Side-chain edits in a nanobody against a Clostridium nucleotide pyrophosphohydrolase

The target, a nucleotide pyrophosphohydrolase from Clostridium: MEQKLEALETAKNYIDNLKEGIDNIYNYISEGKENIALSLIPDFAEGIEWLSQILVLTKDVHKKDLNMDKLNDILNEVVEAIENEDYILVGDLFKYEIYETLDELQQNI

The starting nanobody, numbered sequentially along the chain rather than by an antibody scheme: EVQLLESGGGEVQPGGSLRLSCAASGFTLGYYTMHWYRQAPGKQREWVSTILTSGSTRYAESVKGRFTISRDNAKNTLYLQMSSLRAEDTAVYYCARTDGSGGLPSVWGQGTLVTVKP

Predicted starting complex, target first:
């Protein structure tokens, strides 16, 4: 119990790092450095996977029903935008949809 | 209070073996990516080995085949089995925890000294 609450608090704080990663991706796209921005996305996705794993492992101590469904839908849109080489959309999805979804999740932890 | 406490360091002759331990308290070790780092006198701290939450392991090229990282989740303890030790392995060894999947560790132990005497 106590160690699951520690993991949730760690996950809550880790969302700040994910937000910083979003700002970096967005800023590189805005600077026309799409290759650098895209190179950060695999590391971001690994962080999202860790967050998802923690939410599963701590399900029995959540005060609210926390899940990754909305975020996963947005990430599928990011994959499609990358395939279409629509890098402005990639940046917008990160900055305005993923960021806000992570912020909402963070507030509900 | 999240803590890591290393032990098992000491003096050993070249070709010898040591097993380092790192006791975790205040958190479940298997929820996090865990590492060993080392720092030789006058040098920058360098990565040695990593064990992921999945149990997958990674090693610096300089220690592959000689060092083995492992964990015992029941004892909440991380290990580094070192064999075929060389003078260049002399260092303070640190265990460390990363929050998330990668990046710089957020929790460090105080270290344990390994000295390989020529």
């Amino acid at each position: 119990m106590e160690q699951k609450l520690e993991a949730l608090e760690t996950a809550k704080n880790y969302i700040d790092n994910l937000k910083e990663g979003i700002d970096n991706i967005y800023n590189y796209i805005s600077e026309g450095k799409e290759n650098i921005a895209l190179s950060l996305i695999p590391d971001f996705a690994e962080g999202i996977e860790w967050l998802s794993q923690i939410l599963v492992l701590t399900k029995d101590v959540h005060k609210k029903d926390l899940n990754m469904d909305k975020l996963n839908d947005i990430l599928n849109e990011v994959v499609e935008a990358i395939e279409n080489e629509d890098y402005i959309l990639v940046g917008d999805l990160f900055k305005y949809e993923i960021y806000e979804t992570l912020d909402e999740l963070q507030q509900n932890i | 209070e999240v803590q890591l406490l290393e032990s098992g360091g000491g003096e050993v002759q070249p070709g010898g073996s040591l097993r380092l331990s790192c006791a975790a308290s205040g958190f479940t070790l298997g929820y996090y990516t865990m590492h060993w780092y080392r720092q030789a006198p006058g040098k920058q701290r360098e990565w040695v080995s990593t064990i992921l939450t999945s149990g997958s392991t990674r090693y610096a090229e300089s220690v592959k085949g000689r060092f083995t990282i492992s964990r015992d989740n029941a004892k909440n303890t991380l290990y580094l089995q070192m064999s075929s030790l060389r003078a260049e392995d002399t260092a303070v060894y640190y265990c460390a925890r990363t929050d998330g999947s990668g990046g710089l560790p957020s929790v460090w132990g105080q270290g344990t000294l390994v000295t390989v005497k020529p």

All structures and binding outcomes here are computed predictions, with no experimental measurements behind them.

1. The first mutant carries Tyr32His, in CDR1 of the binder. In the starting design, which serves as the baseline, Tyr32 hydrogen-bonds to target Glu6 and Thr10 and packs against Thr10 and Trp50. With Tyr32His, predicted binding comes out far weaker than for the baseline. No reliable bound arrangement emerges, so the new contacts are unknown. Histidine is aromatic and polar but shorter than tyrosine, and probably cannot reach the same partners.

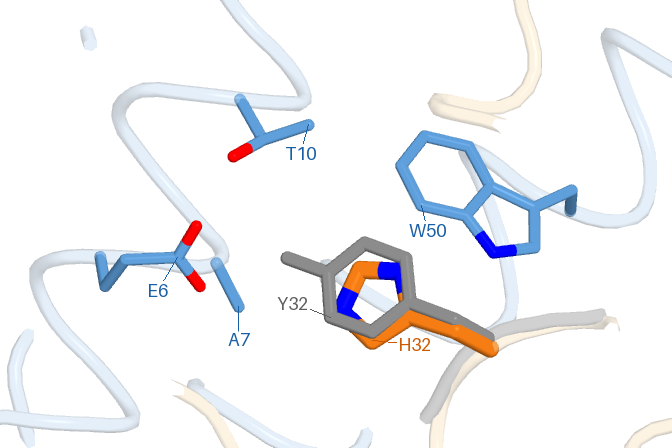
Tyr32His overlaid on the baseline pose, with the old side chain in gray, the new one in orange, and target Glu6, Ala7, Thr10 and Trp50 in blue. Here and below, any dashes link polar atoms that lie close in one sampled model; the text follows the consensus of the predictions, so the two can differ.

2. Arg97Ile replaces a CDR3 arginine that forms a salt bridge with target Glu6. Once this edit is made, the modelled interaction with the target is undermined. The mutant cannot be placed on the target with confidence. Isoleucine is short and uncharged, so the likely cost is that the glutamate loses its positive partner.

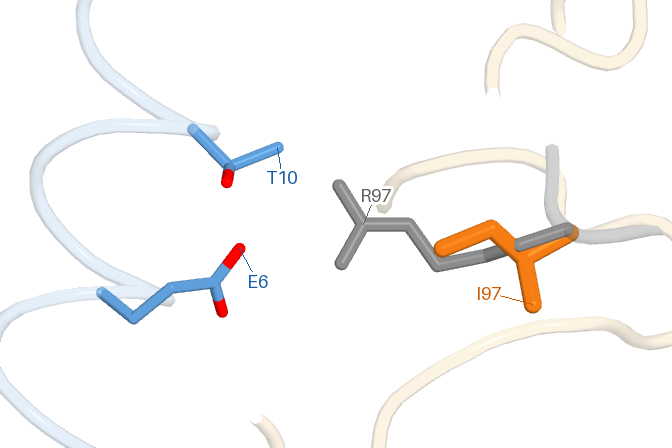
Arg97Ile overlaid on the baseline pose, beside target Glu6 and Thr10.

3. Tyr32Val removes the ring that rests on target Thr10 and Trp50, along with the hydroxyl available to Glu6 and Thr10. As modelled, the edit appears to impair binding. The bound geometry is uncertain, but valine has no side-chain group for hydrogen bonding and much less surface for packing, and either shortfall could account for the loss.

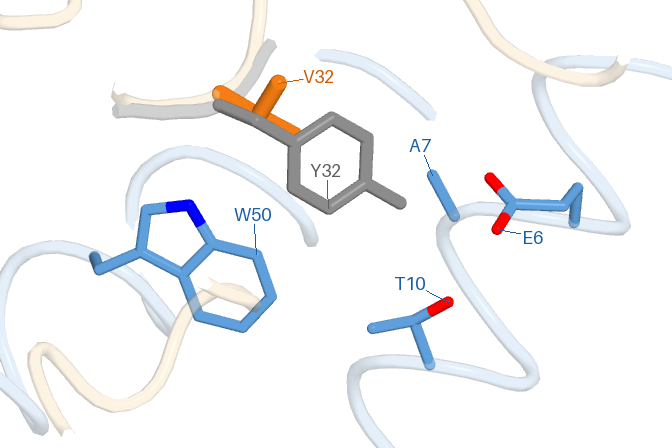
Tyr32Val superimposed on the baseline pose, with target Glu6, Ala7, Thr10 and Trp50.

4. Gly100Phe puts an aromatic ring on a CDR3 glycine that only grazes target Tyr14 and Trp50. Should it be adopted, the target is expected to be held far more weakly. No dependable pose is found. Although nearby aromatic residues can offer packing to a phenylalanine, the loop may lie too close to the target here to leave room for one.

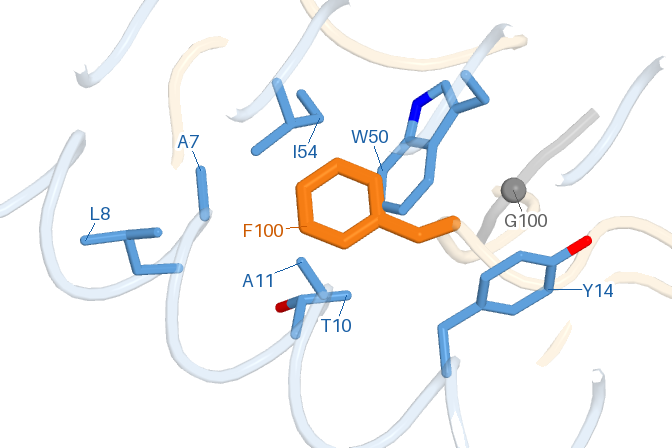
Gly100Phe overlaid on the baseline pose, among target residues including Thr10, Ala11, Tyr14, Trp50 and Ile54.

5. Arg97Gln exchanges the binder's salt-bridge partner for target Glu6 for a neutral amide. Engineered into the baseline, it loosens predicted binding, and the placement of the nanobody becomes doubtful. Glutamine can donate hydrogen bonds, yet it falls short as isoleucine does. Polarity alone thus seems a poor substitute for the charge and reach of arginine.

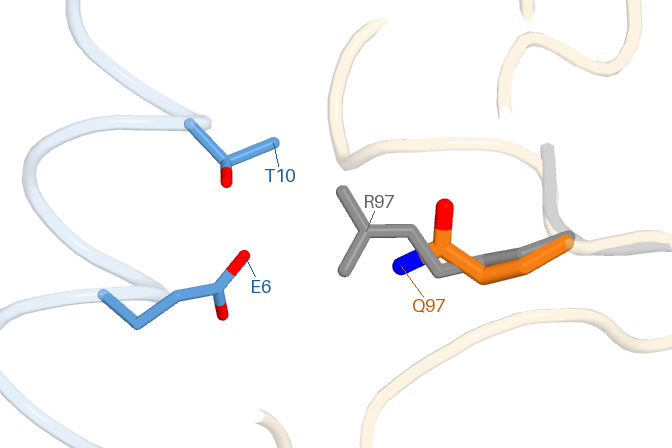
Arg97Gln superimposed on the baseline pose, near target Glu6 and Thr10.

6. Tyr31Met alters a CDR1 residue whose side chain lies against target Ala7 and Leu57 and whose backbone hydrogen-bonds to Trp50. Computed affinity after the edit stands far below that of the baseline. The resulting complex is too uncertain to read contacts from. Methionine is hydrophobic, but its flexible chain presumably covers this helical surface less well than a broad, rigid ring.

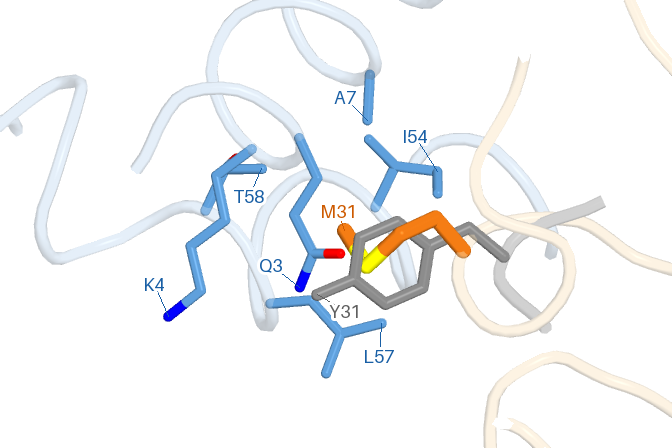
Tyr31Met with target Gln3, Lys4, Ala7, Ile54, Leu57 and Thr58.

7. Gly102Thr changes a CDR3 glycine that makes no lasting contact with the target. With this edit, predicted binding comes out much weaker than for the baseline. There is no trustworthy pose, and lost contacts do not explain the result. One possibility is that the loop needs a backbone shape that is easy for glycine and strained for a beta-branched residue.

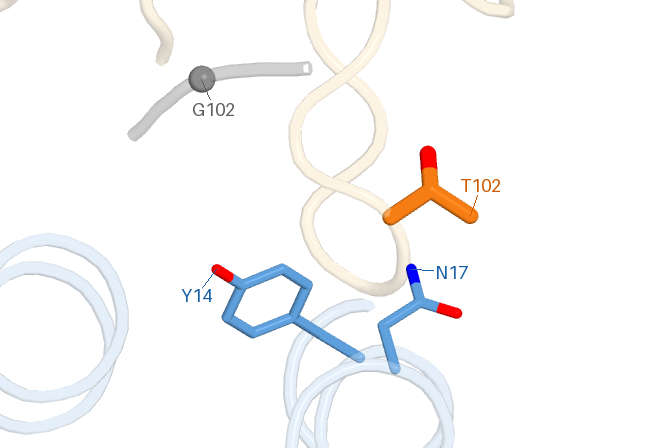
Gly102Thr overlaid on the baseline pose, with target Tyr14 and Asn17.

8. Thr53Trp enlarges a CDR2 residue that hydrogen-bonds to target Gln53. Once the edit is made, the predicted interaction is greatly strengthened. The binder's new tryptophan lies across target Glu49, Trp50 and Gln53, and binder Ser101 gains a hydrogen bond to the backbone of target Asp43. The broad indole probably buries enough helix surface to outweigh the threonine's hydrogen bond. This mutant becomes the baseline.

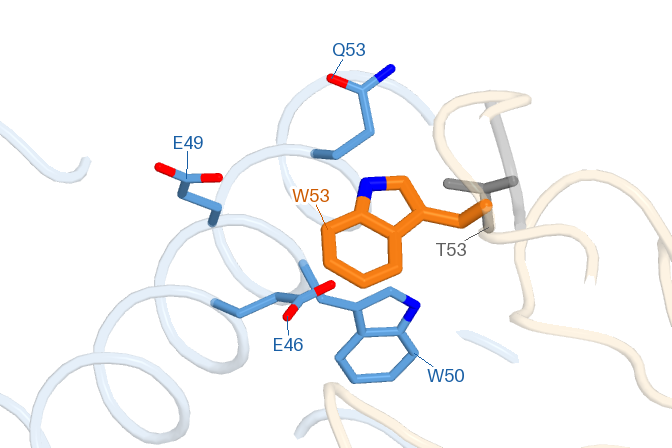
Thr53Trp with target Glu46, Glu49, Trp50 and Gln53.

9. Asp99Leu, made in the Trp53 baseline, replaces a CDR3 aspartate that sits against target Thr10. In the model, it appears to impair binding severely. Leucine packs against both Thr10 and Tyr14, while binder Ser101 gains contact with target Trp50 and loses its bond to the Asp43 backbone. Extra hydrophobic contact is therefore no guarantee of improvement. The aspartate may help to set the shape of the loop.

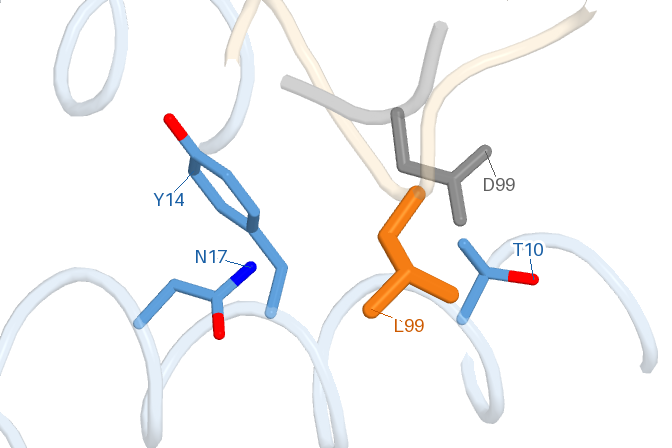
Asp99Leu with target Thr10, Tyr14 and Asn17.

10. Gly100Phe is now made with Trp53 present, where the glycine still only brushes target Tyr14 and Trp50. Should the edit be adopted, the target is predicted to be held much more weakly. The nanobody takes a different pose, in which Phe100 packs against target Asn72, Leu75, Asn76 and Val79 and bonds to Asn72 through its own backbone. The move suggests that the original arrangement cannot accommodate the ring.

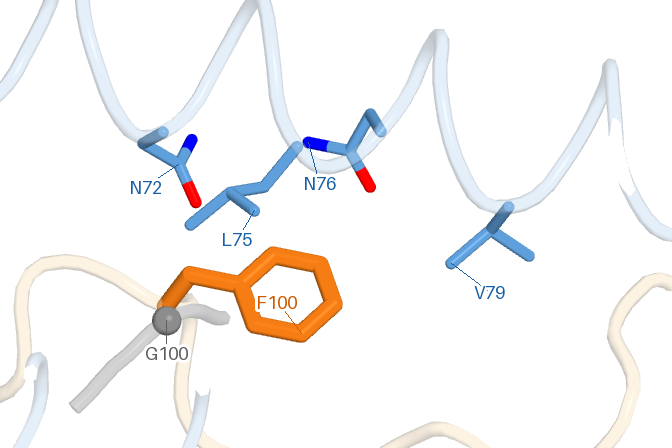
Gly100Phe with the baseline binder laid onto the mutant's pose, beside target Asn72, Leu75, Asn76 and Val79.

11. Ser101Asp adds a charge to CDR3. In the baseline, the serine hydrogen-bonds to target Tyr14 and to the backbone of Asp43 and Gly47, and it rests against Glu46. Engineered into the baseline, the edit roughly preserves predicted binding. Aspartate keeps a hydrogen bond to Tyr14 and packs against Glu46 and Gly47, but lies near the like charges of Asp43 and Glu46. Its favorable contacts may offset that repulsion. Ser101 is retained.

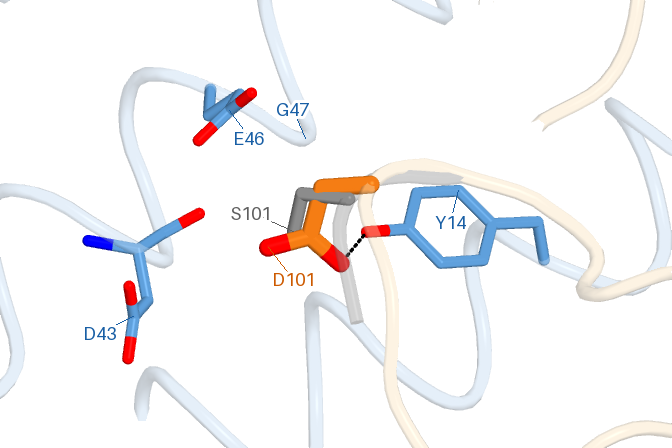
Ser101Asp with target Tyr14, Asp43, Glu46 and Gly47.

12. Phe27Leu changes a CDR1 residue in only glancing contact with target Gln3 and Glu6. Predicted affinity after the edit stands far below that of the baseline. Leucine makes similarly faint contact, but the hydrogen bond from the backbone of binder Thr28 to target Gln3 is lost, as is the one from binder Ser101 to the backbone of target Gly47. The phenyl ring probably supports CDR1 and so helps to seat the nanobody.

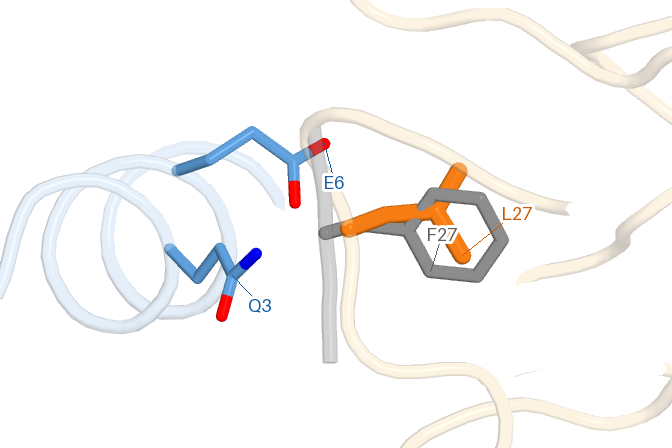
Phe27Leu with target Gln3 and Glu6.

13. Arg97Lys keeps the positive charge of a binder residue that, in the current baseline, only skims target Glu6 and Thr10. With this edit, computed binding comes out far weaker, and no convincing pose is obtained. Such light contacts do not explain so large a loss. The longer reach and flat guanidinium group of arginine may matter in ways that charge alone does not capture.

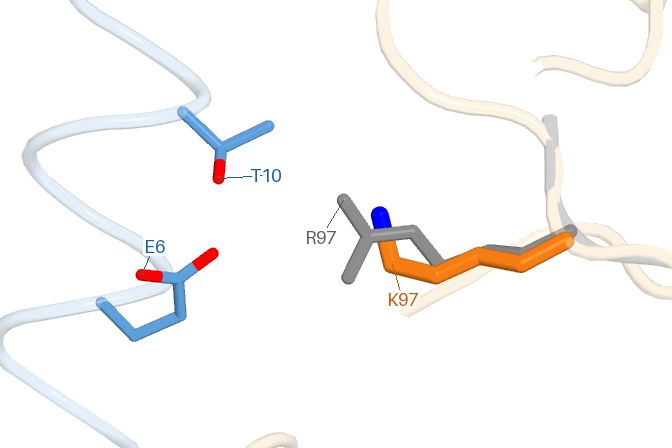
Arg97Lys overlaid on the baseline pose, beside target Glu6 and Thr10.

14. Gly100Leu places an aliphatic side chain where the binder passes lightly by target Tyr14 and Trp50. Once it is made, the predicted interaction is badly undermined, and the binding geometry is left unresolved. Since leucine and phenylalanine both fare poorly, the likely problem is added bulk or the loss of glycine's backbone freedom.

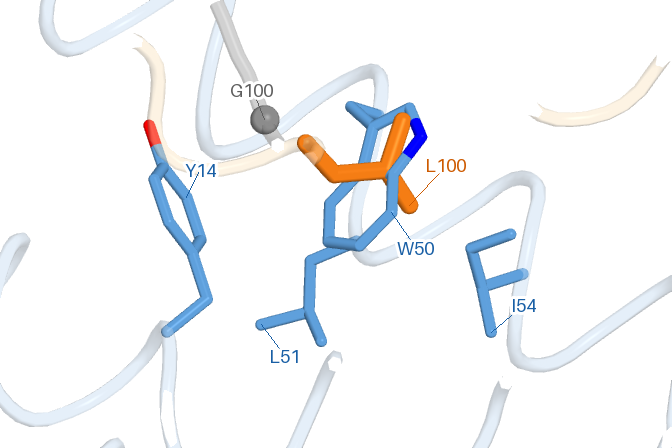
Gly100Leu superimposed on the baseline pose, with target Tyr14, Trp50, Leu51 and Ile54.

15. Gly26Tyr adds a large side chain to a CDR1 position at the fringe of target Gln3 and Glu6. As modelled, it appears to enhance binding. The tyrosine itself hardly engages those residues, but its neighbor in the binder, Phe27, now packs against Glu6. The benefit seems indirect, perhaps a small adjustment of the loop. This mutant, carrying Gly26Tyr + Thr53Trp, becomes the baseline.

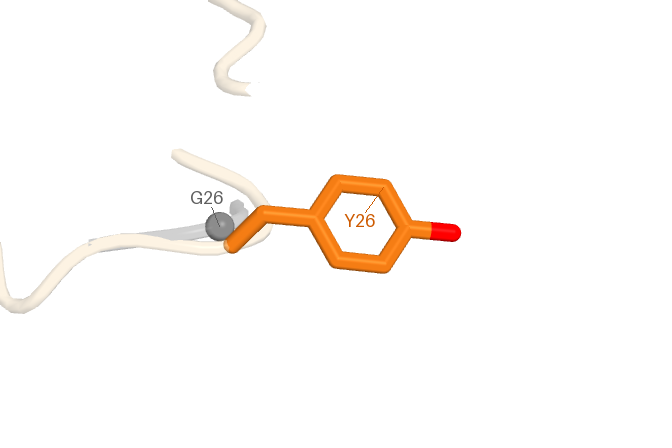
Gly26Tyr, with no target residue near enough to be drawn.

16. Tyr26Ser trims the new tyrosine, which has only marginal contact with target Gln3 and Glu6. Should this edit be adopted, the target is expected to be held about equally tightly. Serine stays just as peripheral. The ring thus appears dispensable, and the advantage over glycine may come from a less flexible backbone. Tyr26 remains in the baseline.

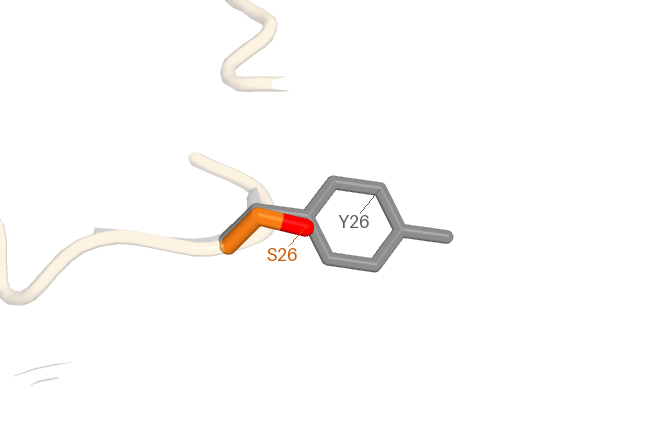
Tyr26Ser, with no target residue within drawing distance.

17. Tyr32Leu replaces the binder tyrosine that still bonds to target Glu6 and Thr10 and lies against Thr10 and Trp50. Engineered into the baseline, the edit sharply loosens predicted binding. No credible complex results. Leucine offers hydrophobic bulk without a ring or hydroxyl, and together with histidine and valine it suggests that this site needs tyrosine's combination of length, flat surface and hydrogen bonding.

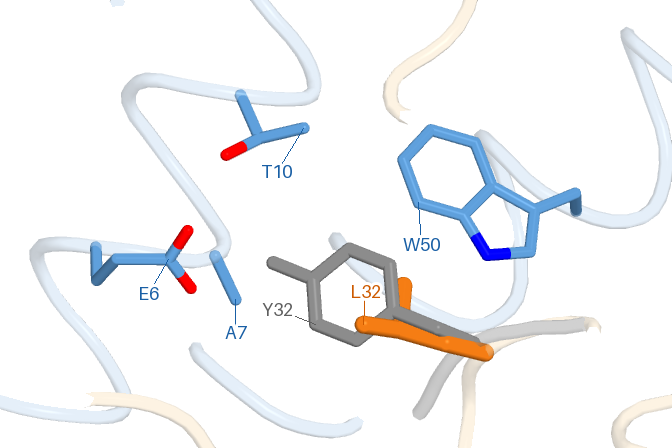
Tyr32Leu overlaid on the baseline pose, with target Glu6, Ala7, Thr10 and Trp50.

18. Arg97Lys is made in the Tyr26 baseline, where the arginine again forms a salt bridge with target Glu6. Modelled affinity after the edit stands below that of the baseline. Lysine makes only slight contact with target Thr10 and does not form the bridge. Its shorter side chain probably fails to deliver the charge to the right place.

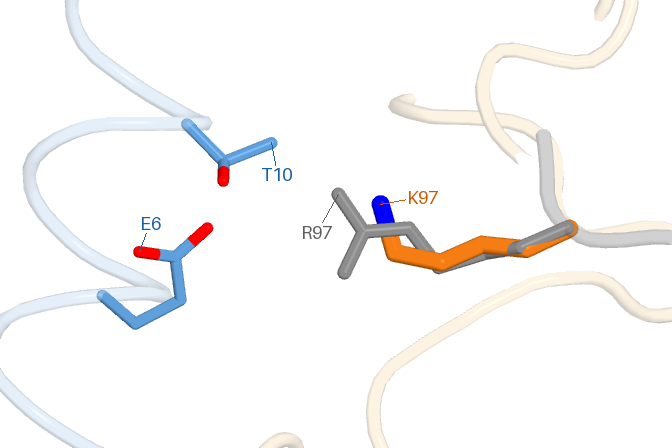
Arg97Lys with target Glu6 and Thr10.

19. Phe27Tyr adds a hydroxyl to the binder ring that now rests against target Glu6. With this edit, predicted binding comes out far weaker than for the baseline. Tyr27 scarcely contacts Gln3 and Glu6, binder Val2 loses its packing against Glu6, and binder Tyr32 loses its hydrogen bonds to Glu6 and Thr10. The hydroxyl may not fit where the ring sits, displacing the residues around it.

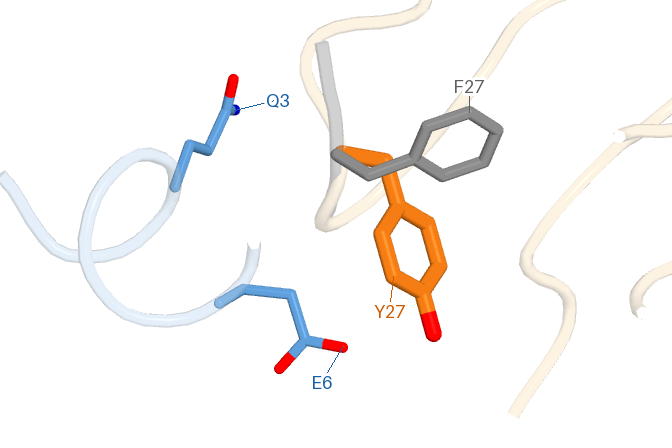
Phe27Tyr with target Gln3 and Glu6.

The best design of the series is Gly26Tyr + Thr53Trp, which is predicted to bind far better than the starting nanobody: EVQLLESGGGEVQPGGSLRLSCAASYFTLGYYTMHWYRQAPGKQREWVSTILWSGSTRYAESVKGRFTISRDNAKNTLYLQMSSLRAEDTAVYYCARTDGSGGLPSVWGQGTLVTVKP

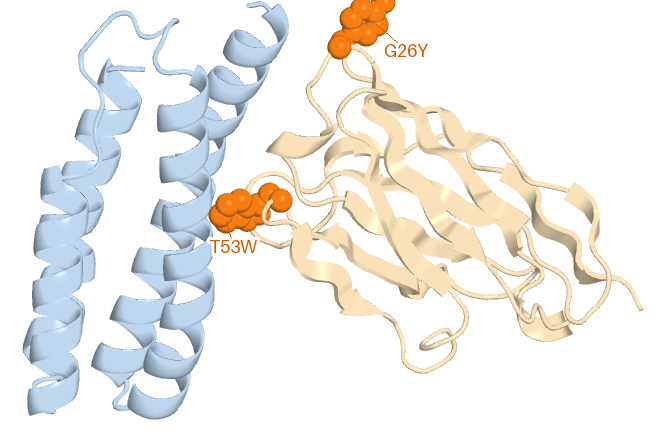
The whole final complex, with the target in pale blue, the binder in pale orange, and binder Tyr26 and Trp53, which differ from the start, as orange spheres.

The predictions favor a binder that lays aromatic side chains across the target's helices and surrounds target Glu6 with well-placed partners. Binder Tyr31 covers target Ala7, Ile54 and Leu57, while Tyr32 combines packing against Thr10 and Trp50 with hydrogen bonds to Glu6 and Thr10. Tryptophan at binder position 53, spanning target Glu49, Trp50 and Gln53, gives the largest predicted gain. Arginine at position 97 supplies the salt bridge to Glu6 and is preferred to lysine, glutamine and isoleucine. Binder Val2 and Phe27 pack against that same glutamate, and Thr28 hydrogen-bonds to target Gln3.

The predictions also favor keeping the binder residues that seem to shape the loops: phenylalanine at 27, aspartate at 99, and glycine at 100 and 102. There is more latitude at position 26, where tyrosine improves on glycine and serine does about as well as tyrosine, and at 101, where serine and aspartate are comparable. The changes to avoid are adding bulk at those CDR3 glycines, trading Asp99 for leucine, shrinking Tyr31 or Tyr32, and making seemingly conservative swaps at positions 27 and 97.